The target is a bacterial DUF6855 domain-containing protein.

Target sequence: MIQKLYTPSKRKTFHFGFSLDDEFITITTEKGYEHQYLKRALEDLYLWLWEEKQGGWVFLGSTGEENTPQPETVEAWARAKENPIGGFYGITAGRKGRFSSYIPSILEFQGFAEIENKSQNIRMRALSA

Starting nanobody, numbered sequentially along the chain: QVQLQESGGGLVQPGGSLRLSCIASGRVSFAPLRGWFRQVPGKERTFVSGISFILEKTYYVNSVKGRFTISRDRAKNTVYLQMNSLKPEDTAVYYCAALDISEPQLYWGQGTQVTVSS

Here is the predicted structure of the unmutated complex.
């Protein structure tokens, strides 16, 4: 199944689907670029938002793999040595970053998270509903 | 169809203990992430404790660490929440939850009332 969603900023759209082996989330941007992330990221992020952040708000901090993300952001967590897989959830060479441009929107679409979009700072929190 | 059934709620004095049980059946029995949330009237459900069968890891909100213990019985497909040293602040409806991110689907039980009153 392929779904079309807006990025958290609402400025761009993307399509997402699951790989045939059910191991990856495949993202296709408006310009046709492809990103892949480990599918387990959805569960790992959801649990982290609850256990470590206790349902509180967390800034997204989206940036490319070449840039250091701001501490305490979803982007920083998604590539941190301390996360459940010990590194980047993104697996596409040259496009391992920008996790928080896509994955938070998928959790929101699934009903597991809420995204708050303000002009400078976008943040998310886990939902129980 | 899919089903989660809680039991073990009740009225207890401060400092007392209760054990909640949650039996999963049908498709829900395959969901590898289980947990407990609680809800006070007028507020959102909040996370209490979780257990991942795949990672073999337990999770707790800070306010219950050291007092509550989540566990499972694999043979009975049951998850327990042992609640010790109960406080009036623990008064809530407790919901069993199961998550299958692959569907995706989040399943809820009907809830069981826990009342801690002096």
């Amino acid at each position: 199944m392929i779904q079309k969603l807006y990025t958290p900023s609402k400025r761009k759209t993307f399509h997402f689907g699951f790989s045939l082996d059910d191991e990856f989330i495949t993202i296709t941007t408006e310009k046709g670029y492809e990103h892949q992330y480990l599918k387990r990221a959805l569960e790992d992020l959801y649990l982290w938002l609850w256990e470590e952040k206790q349902g509180g708000w967390v800034f997204l901090g989206s940036t490319g793999e070449e840039n250091t993300p701001q501490p305490e952001t979803v982007e920083a967590w998604a590539r941190a040595k301390e996360n459940p897989i010990g590194g980047f959830y993104g697996i596409t060479a040259g496009r391992k970053g920008r996790f928080s441009s896509y994955i938070p929107s998928i959790l929101e679409f699934q009903g597991f998270a809420e995204i708050e979009n303000k002009s400078q700072n976008i943040r998310m929190r886990a939902l129980s509903a | 169809q899919v089903q989660l059934q809680e039991s073990g709620g009740g009225l207890v004095q401060p400092g007392g203990s209760l054990r909640l049980s949650c039996i999963a059946s049908g498709r829900v029995s395959f969901a590898p992430l289980r947990g407990w949330f609680r809800q006070v009237p007028g507020k959102e459900r909040t996370f209490v404790s979780g257990i991942s069968f795949i990672l073999e890891k337990t999770y707790y909100v800070n306010s219950v660490k050291g007092r509550f213990t989540i566990s499972r019985d694999r043979a009975k497909n049951t998850v327990y929440l042992q609640m010790n040293s109960l406080k009036p602040e623990d008064t809530a409806v407790y919901y069993c939850a199961a998550l299958d991110i692959s569907e995706p689907q989040l399943y809820w039980g009907q809830g069981t009332q826990v009342t801690v009153s002096s």

All structures and effects on binding are computed predictions, not measurements.

## Round 1: S102W

S102W, in CDR3, is predicted to impair binding. The serine only grazes target Asp22 and Lys39, and with tryptophan the binder cannot be placed reliably. The bulky ring may be hard to accommodate here.

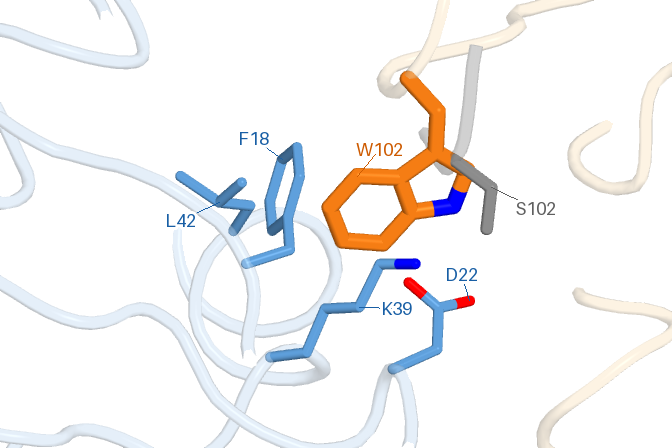
S102W beside target Phe18, Asp22, Lys39 and Leu42, with the old side chain gray, the new one orange and target residues blue. Throughout, dashed lines are the polar contacts of just the one model drawn; the text goes by what most predictions agree on, which may be fewer bonds.

## Round 2: S52Y

With S52Y in CDR2, the modelled interaction gets stronger, and the variant becomes the baseline. Serine has no stable contact, whereas tyrosine hydrogen-bonds to target Glu43 and Asp44 and lies against Glu43 and Leu47. Binder Leu33 loses its contact with target Glu43. The larger side chain plausibly fills a gap beside this helix.

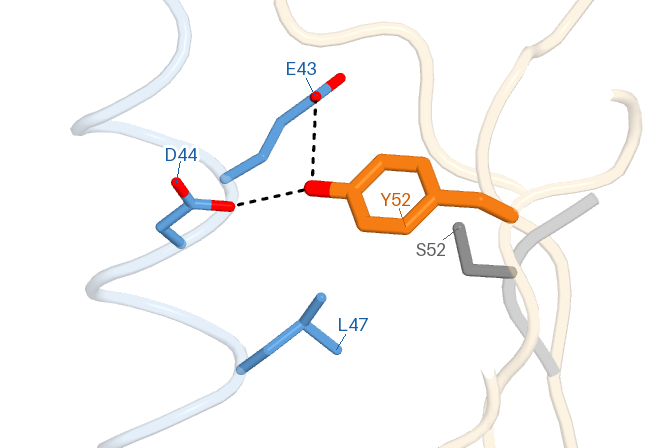
S52Y with target Glu43, Asp44 and Leu47.

## Round 3: S102M

The CDR3 swap S102M weakens the modelled interaction. In this baseline the serine hydrogen-bonds to target Lys39. Methionine lacks the hydroxyl and yields no dependable pose, which, together with the tryptophan result, suggests a preference for a small polar residue.

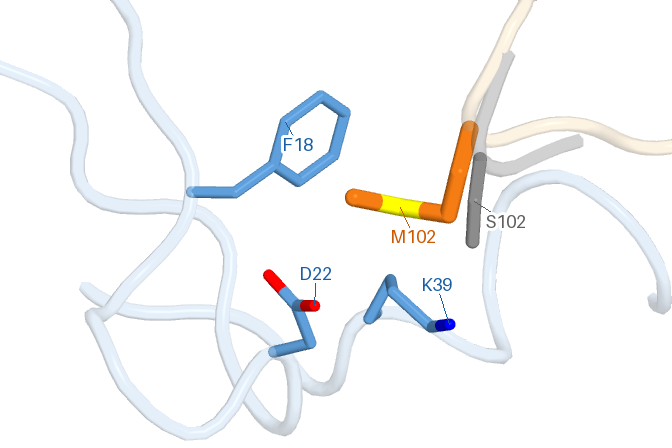
S102M with target Phe18, Asp22 and Lys39.

## Round 4: P104G

P104G, in CDR3, is predicted to improve binding and is kept. Proline rests against target Gln110 and Phe112, which glycine hardly reaches. Binder Ser102 settles against target Lys39, while binder Leu99 loses target Phe112. Since direct contact at position 104 shrinks, the benefit may come from glycine's backbone freedom letting the loop fit better.

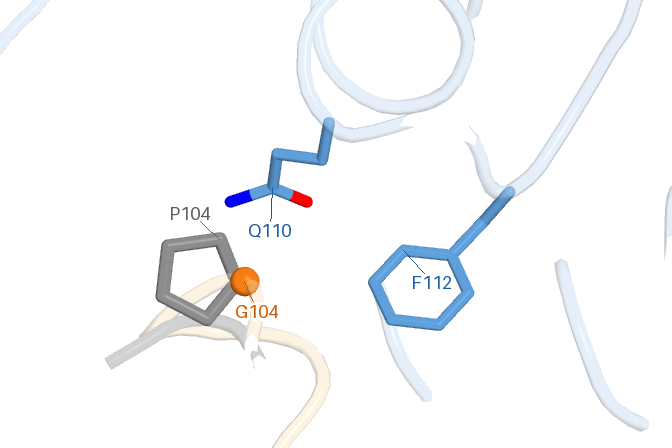
P104G with target Gln110 and Phe112.

## Round 5: D100S

The modelled interaction gets weaker with D100S in CDR3. The swap removes a negative charge close to target Glu43 and leaves a serine that skims target Phe112, while binder Phe47 gains contact with target Glu51. Relieving repulsion would be expected to help, so the contacts do not explain this result.

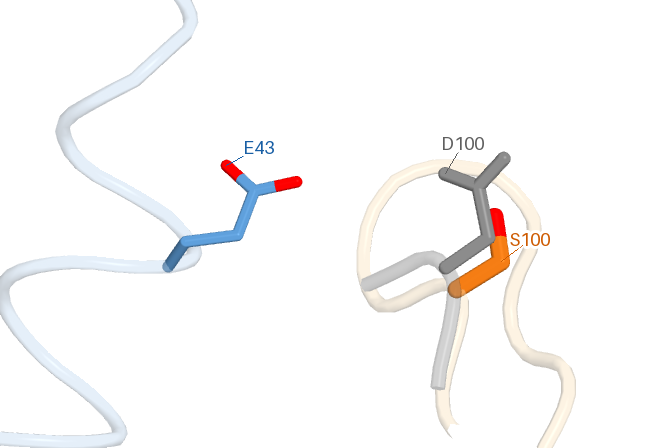
D100S with target Glu43.

## Round 6: I101S

I101S, in CDR3, is predicted to impair binding. Isoleucine nestles among target Leu42, Glu43, Tyr46 and Phe112. Serine hydrogen-bonds to target Lys39 and Glu43 but no longer reaches the aromatic rings. New polar bonds, including one from binder Ser102 to target Asp22, apparently cannot replace the lost hydrophobic packing.

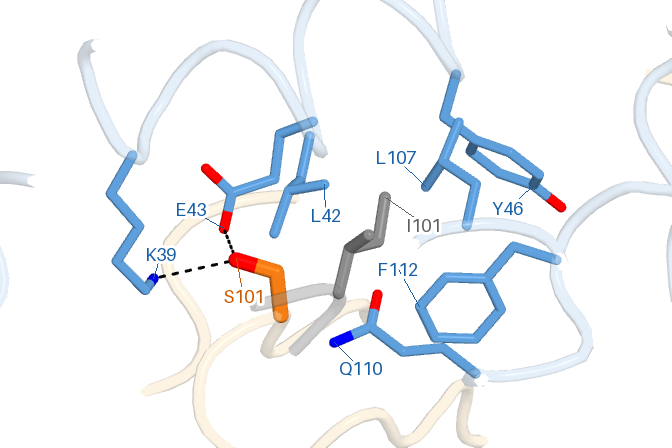
I101S with target Lys39, Leu42, Glu43, Tyr46 and Phe112.

## Round 7: L106F

L106F, in CDR3, strengthens the modelled interaction and joins the baseline. Phenylalanine retains leucine's contact with target Phe112 and extends to Ala129, and binder Leu99 regains target Phe112. The gain could reflect either the added contact or an adjustment of neighboring residues.

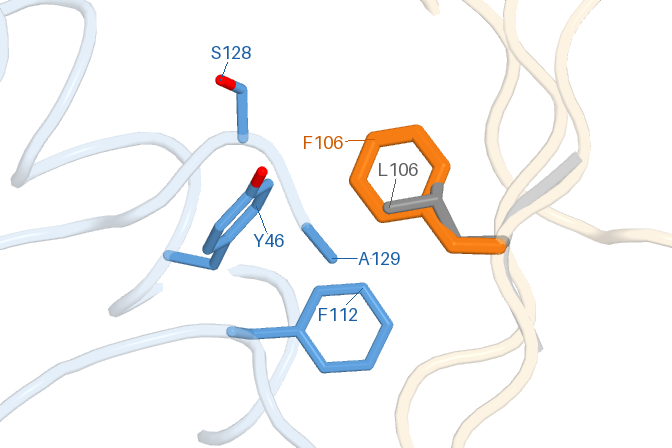
L106F with target Tyr46, Phe112, Ser128 and Ala129.

## Round 8: I101N

The modelled interaction gets much weaker with I101N in CDR3. No reliable pose emerges. Asparagine is close to isoleucine in size, but its polar amide is probably a poor match for target Leu42, Tyr46 and Phe112.

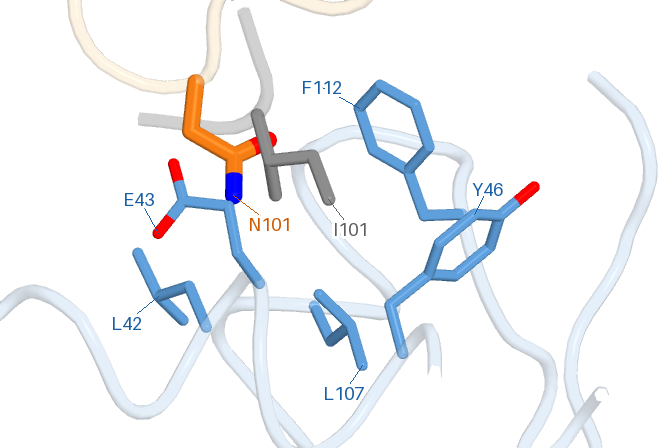
I101N, overlaid on the earlier design's pose, with target Leu42, Glu43, Tyr46 and Phe112.

## Round 9: I101Y

I101Y, at the same CDR3 position, is predicted to impair binding severely. The binder's placement becomes uncertain, so new contacts cannot be assigned. The long, flat ring may not fit where isoleucine sits among target Leu42, Tyr46 and Phe112.

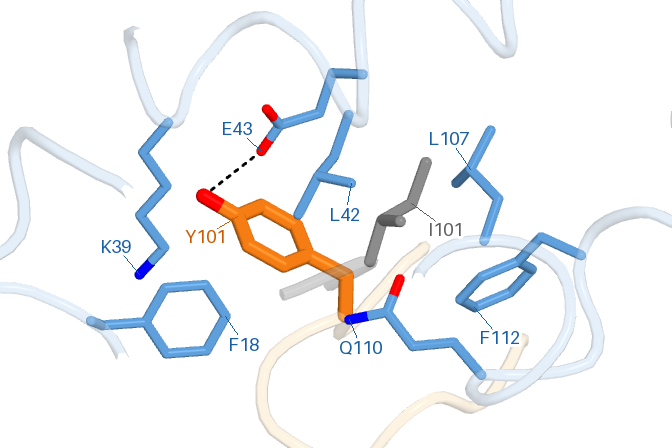
I101Y with target Lys39, Leu42, Glu43 and Phe112.

## Round 10: G104R

G104R, in CDR3, makes the modelled interaction weaker. In the current baseline, binder Gly104 and Ser102 both form backbone hydrogen bonds to target Gln110. Arginine leans on Gln110, but these bonds disappear, suggesting that its side chain disturbs the loop's approach.

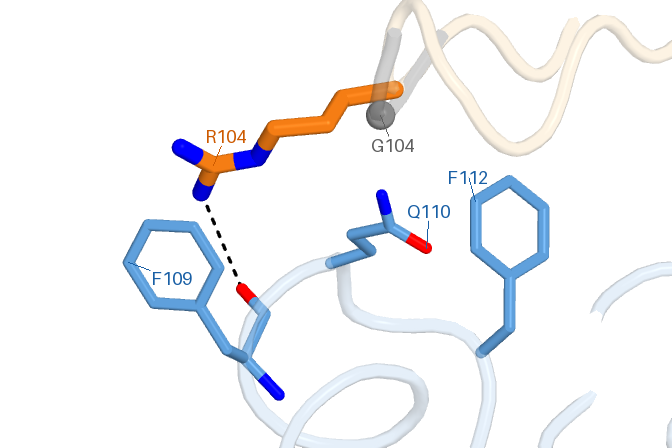
G104R with target Phe109, Gln110 and Phe112.

## Round 11: Y59K

The CDR2 swap Y59K is predicted to impair binding greatly. Tyrosine spans target Leu47 and Glu51, whereas lysine touches only Glu51 and forms no salt bridge despite its opposite charge. Covering Leu47 with a ring appears to matter more than offering a positive charge.

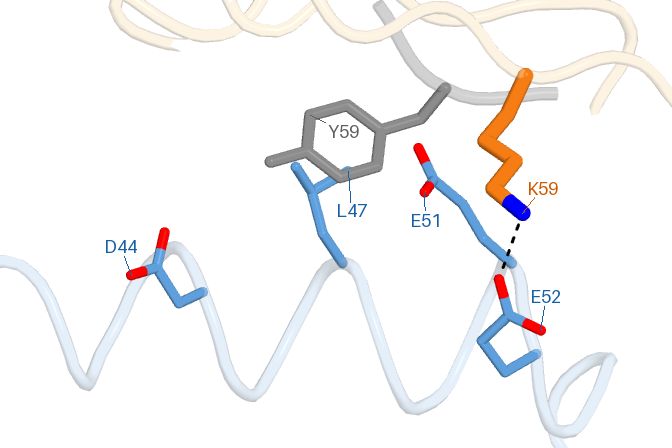
Y59K with target Asp44, Leu47, Glu51 and Glu52.

## Round 12: I101K

With I101K in CDR3, the modelled interaction gets far weaker. Isoleucine's fit against target Leu42, Glu43, Tyr46 and Phe112 gives way to an unresolved binding mode. Burying a charge in this largely nonpolar patch is probably costly, even with Glu43 nearby.

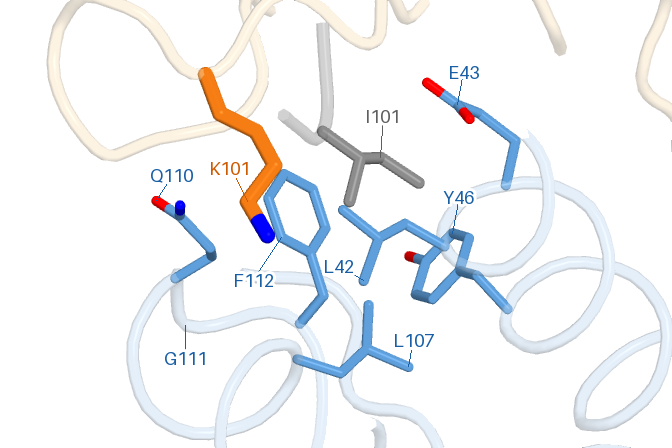
I101K, overlaid on the earlier design's pose, with target Leu42, Glu43, Tyr46 and Phe112.

## Round 13: G104L

G104L, in CDR3, sharply weakens the modelled interaction. Like arginine, leucine contacts target Gln110 at the expense of the backbone hydrogen bonds from binder positions 102 and 104. Binder Tyr52 gains a hydrogen bond to target Glu43, but framework Phe47 and Val61 lose target Leu47 and Gln54, respectively, so the disturbance seems to spread beyond the loop.

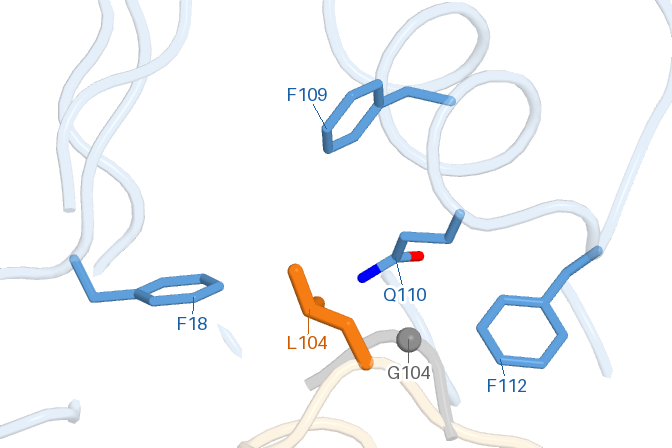
G104L with target Phe18, Phe109, Gln110 and Phe112.

## Round 14: L33V

L33V, in CDR1, leaves predicted binding essentially unchanged and is not kept. Valine preserves contact with target Leu47 and adds Glu43. Among other shifts, binder Tyr52 comes to rest against target Arg40 and Asp44, giving up its Asp44 hydrogen bond and Leu47 contact. Gains and losses may cancel.

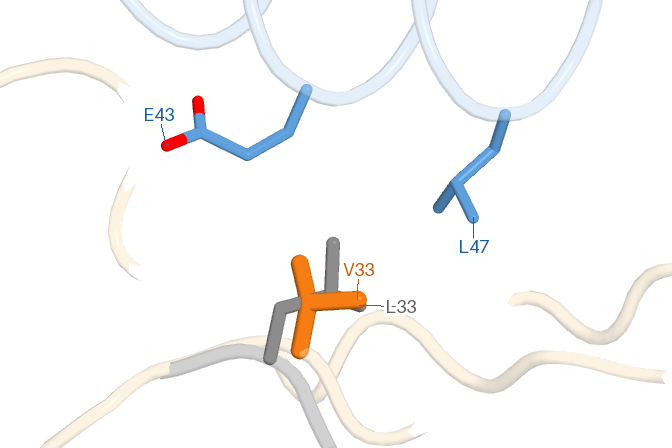
L33V with target Glu43 and Leu47.

## Round 15: Y52L

Predicted binding is about the same with Y52L in CDR2, so tyrosine stays. Leucine merely brushes target Leu47, without tyrosine's Glu43 contact or Asp44 hydrogen bond. Those interactions thus seem dispensable, and the contacts do not show why leucine does as well. Bulk beyond that of serine may suffice.

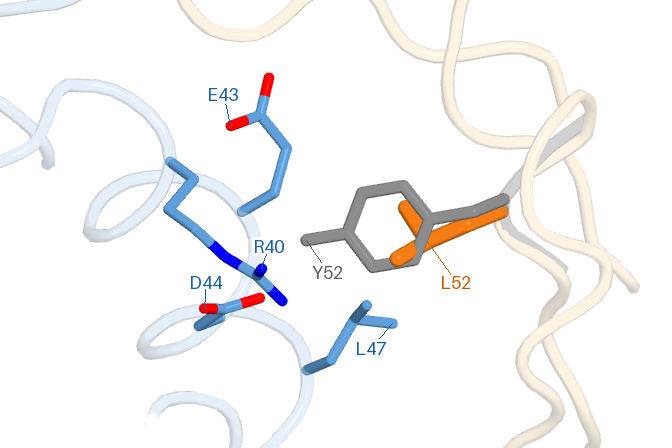
Y52L with target Arg40, Glu43, Asp44 and Leu47.

## Round 16: F106S

F106S, in CDR3, is predicted to improve binding and is carried forward. Serine still touches target Phe112 but releases Ala129. Framework Arg45 trades its backbone hydrogen bond to target Ser128 for side-chain bonds to Ser128 and the Ala129 backbone. Phenylalanine outperforms leucine and serine outperforms phenylalanine, so size alone is no explanation; serine may help indirectly by giving Arg45 room.

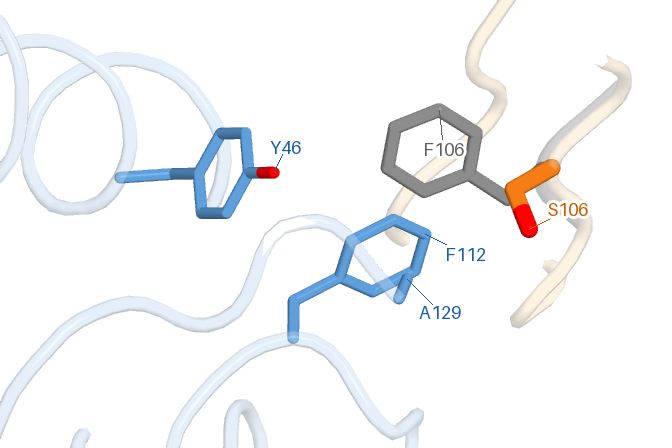
F106S with target Tyr46, Phe112 and Ala129.

## Round 17: Q105L

Q105L, in CDR3, has no clear effect on the modelled interaction, and the baseline stands. Both glutamine and leucine make only glancing contact with target Phe112, consistent with a peripheral position.

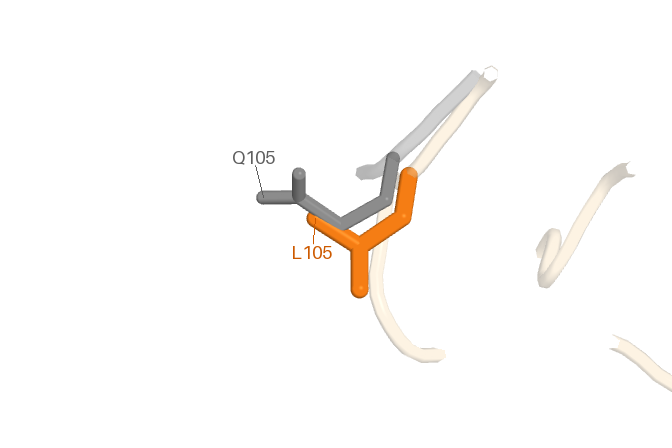
Q105L, with no target residue close enough to be drawn.

## Final design

The best design carries S52Y+P104G+L106S, with position 106 reached by way of phenylalanine. Its modelled interaction is much stronger than that of the starting nanobody, and its interface is predicted with confidence.

Final sequence: QVQLQESGGGLVQPGGSLRLSCIASGRVSFAPLRGWFRQVPGKERTFVSGIYFILEKTYYVNSVKGRFTISRDRAKNTVYLQMNSLKPEDTAVYYCAALDISEGQSYWGQGTQVTVSS

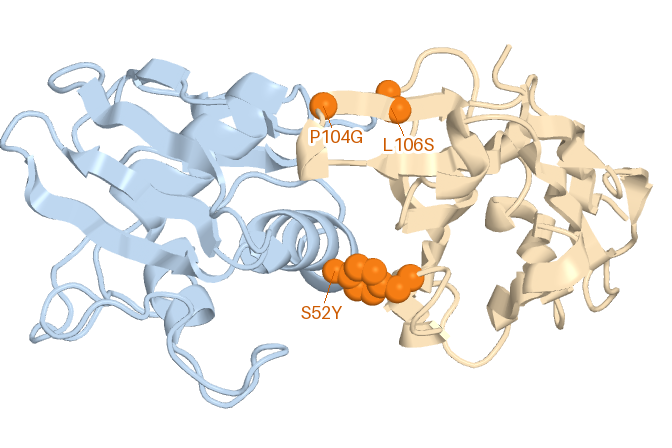
The whole final complex, with the target pale blue, the binder pale orange and side chains that differ from the start as orange spheres.

## What the predictions favor

The predictions favor a branched hydrophobic anchor, binder Ile101, against target Leu42, Tyr46 and Phe112. Around it they favor small CDR3 residues: Ser102 bonds to target Lys39, the backbones of Ser102 and Gly104 bond to target Gln110, and serine is the best residue tried at 106. In CDR2, Tyr59 covers target Leu47 and Glu51, and position 52 accepts tyrosine or leucine. Binder positions 33 and 105 tolerate the swaps tried.

The framework also contributes contacts, though no swap tests them. Binder Phe37 and Phe47 meet target Trp50, binder Glu44 forms a salt bridge with target Arg125, and binder Arg45 and Trp108 engage the target's C-terminal end.

The changes to avoid, according to the predictions, are polar, charged or bulky aromatic residues at binder position 101, large side chains at 102 or 104, lysine in place of Tyr59, and serine in place of Asp100.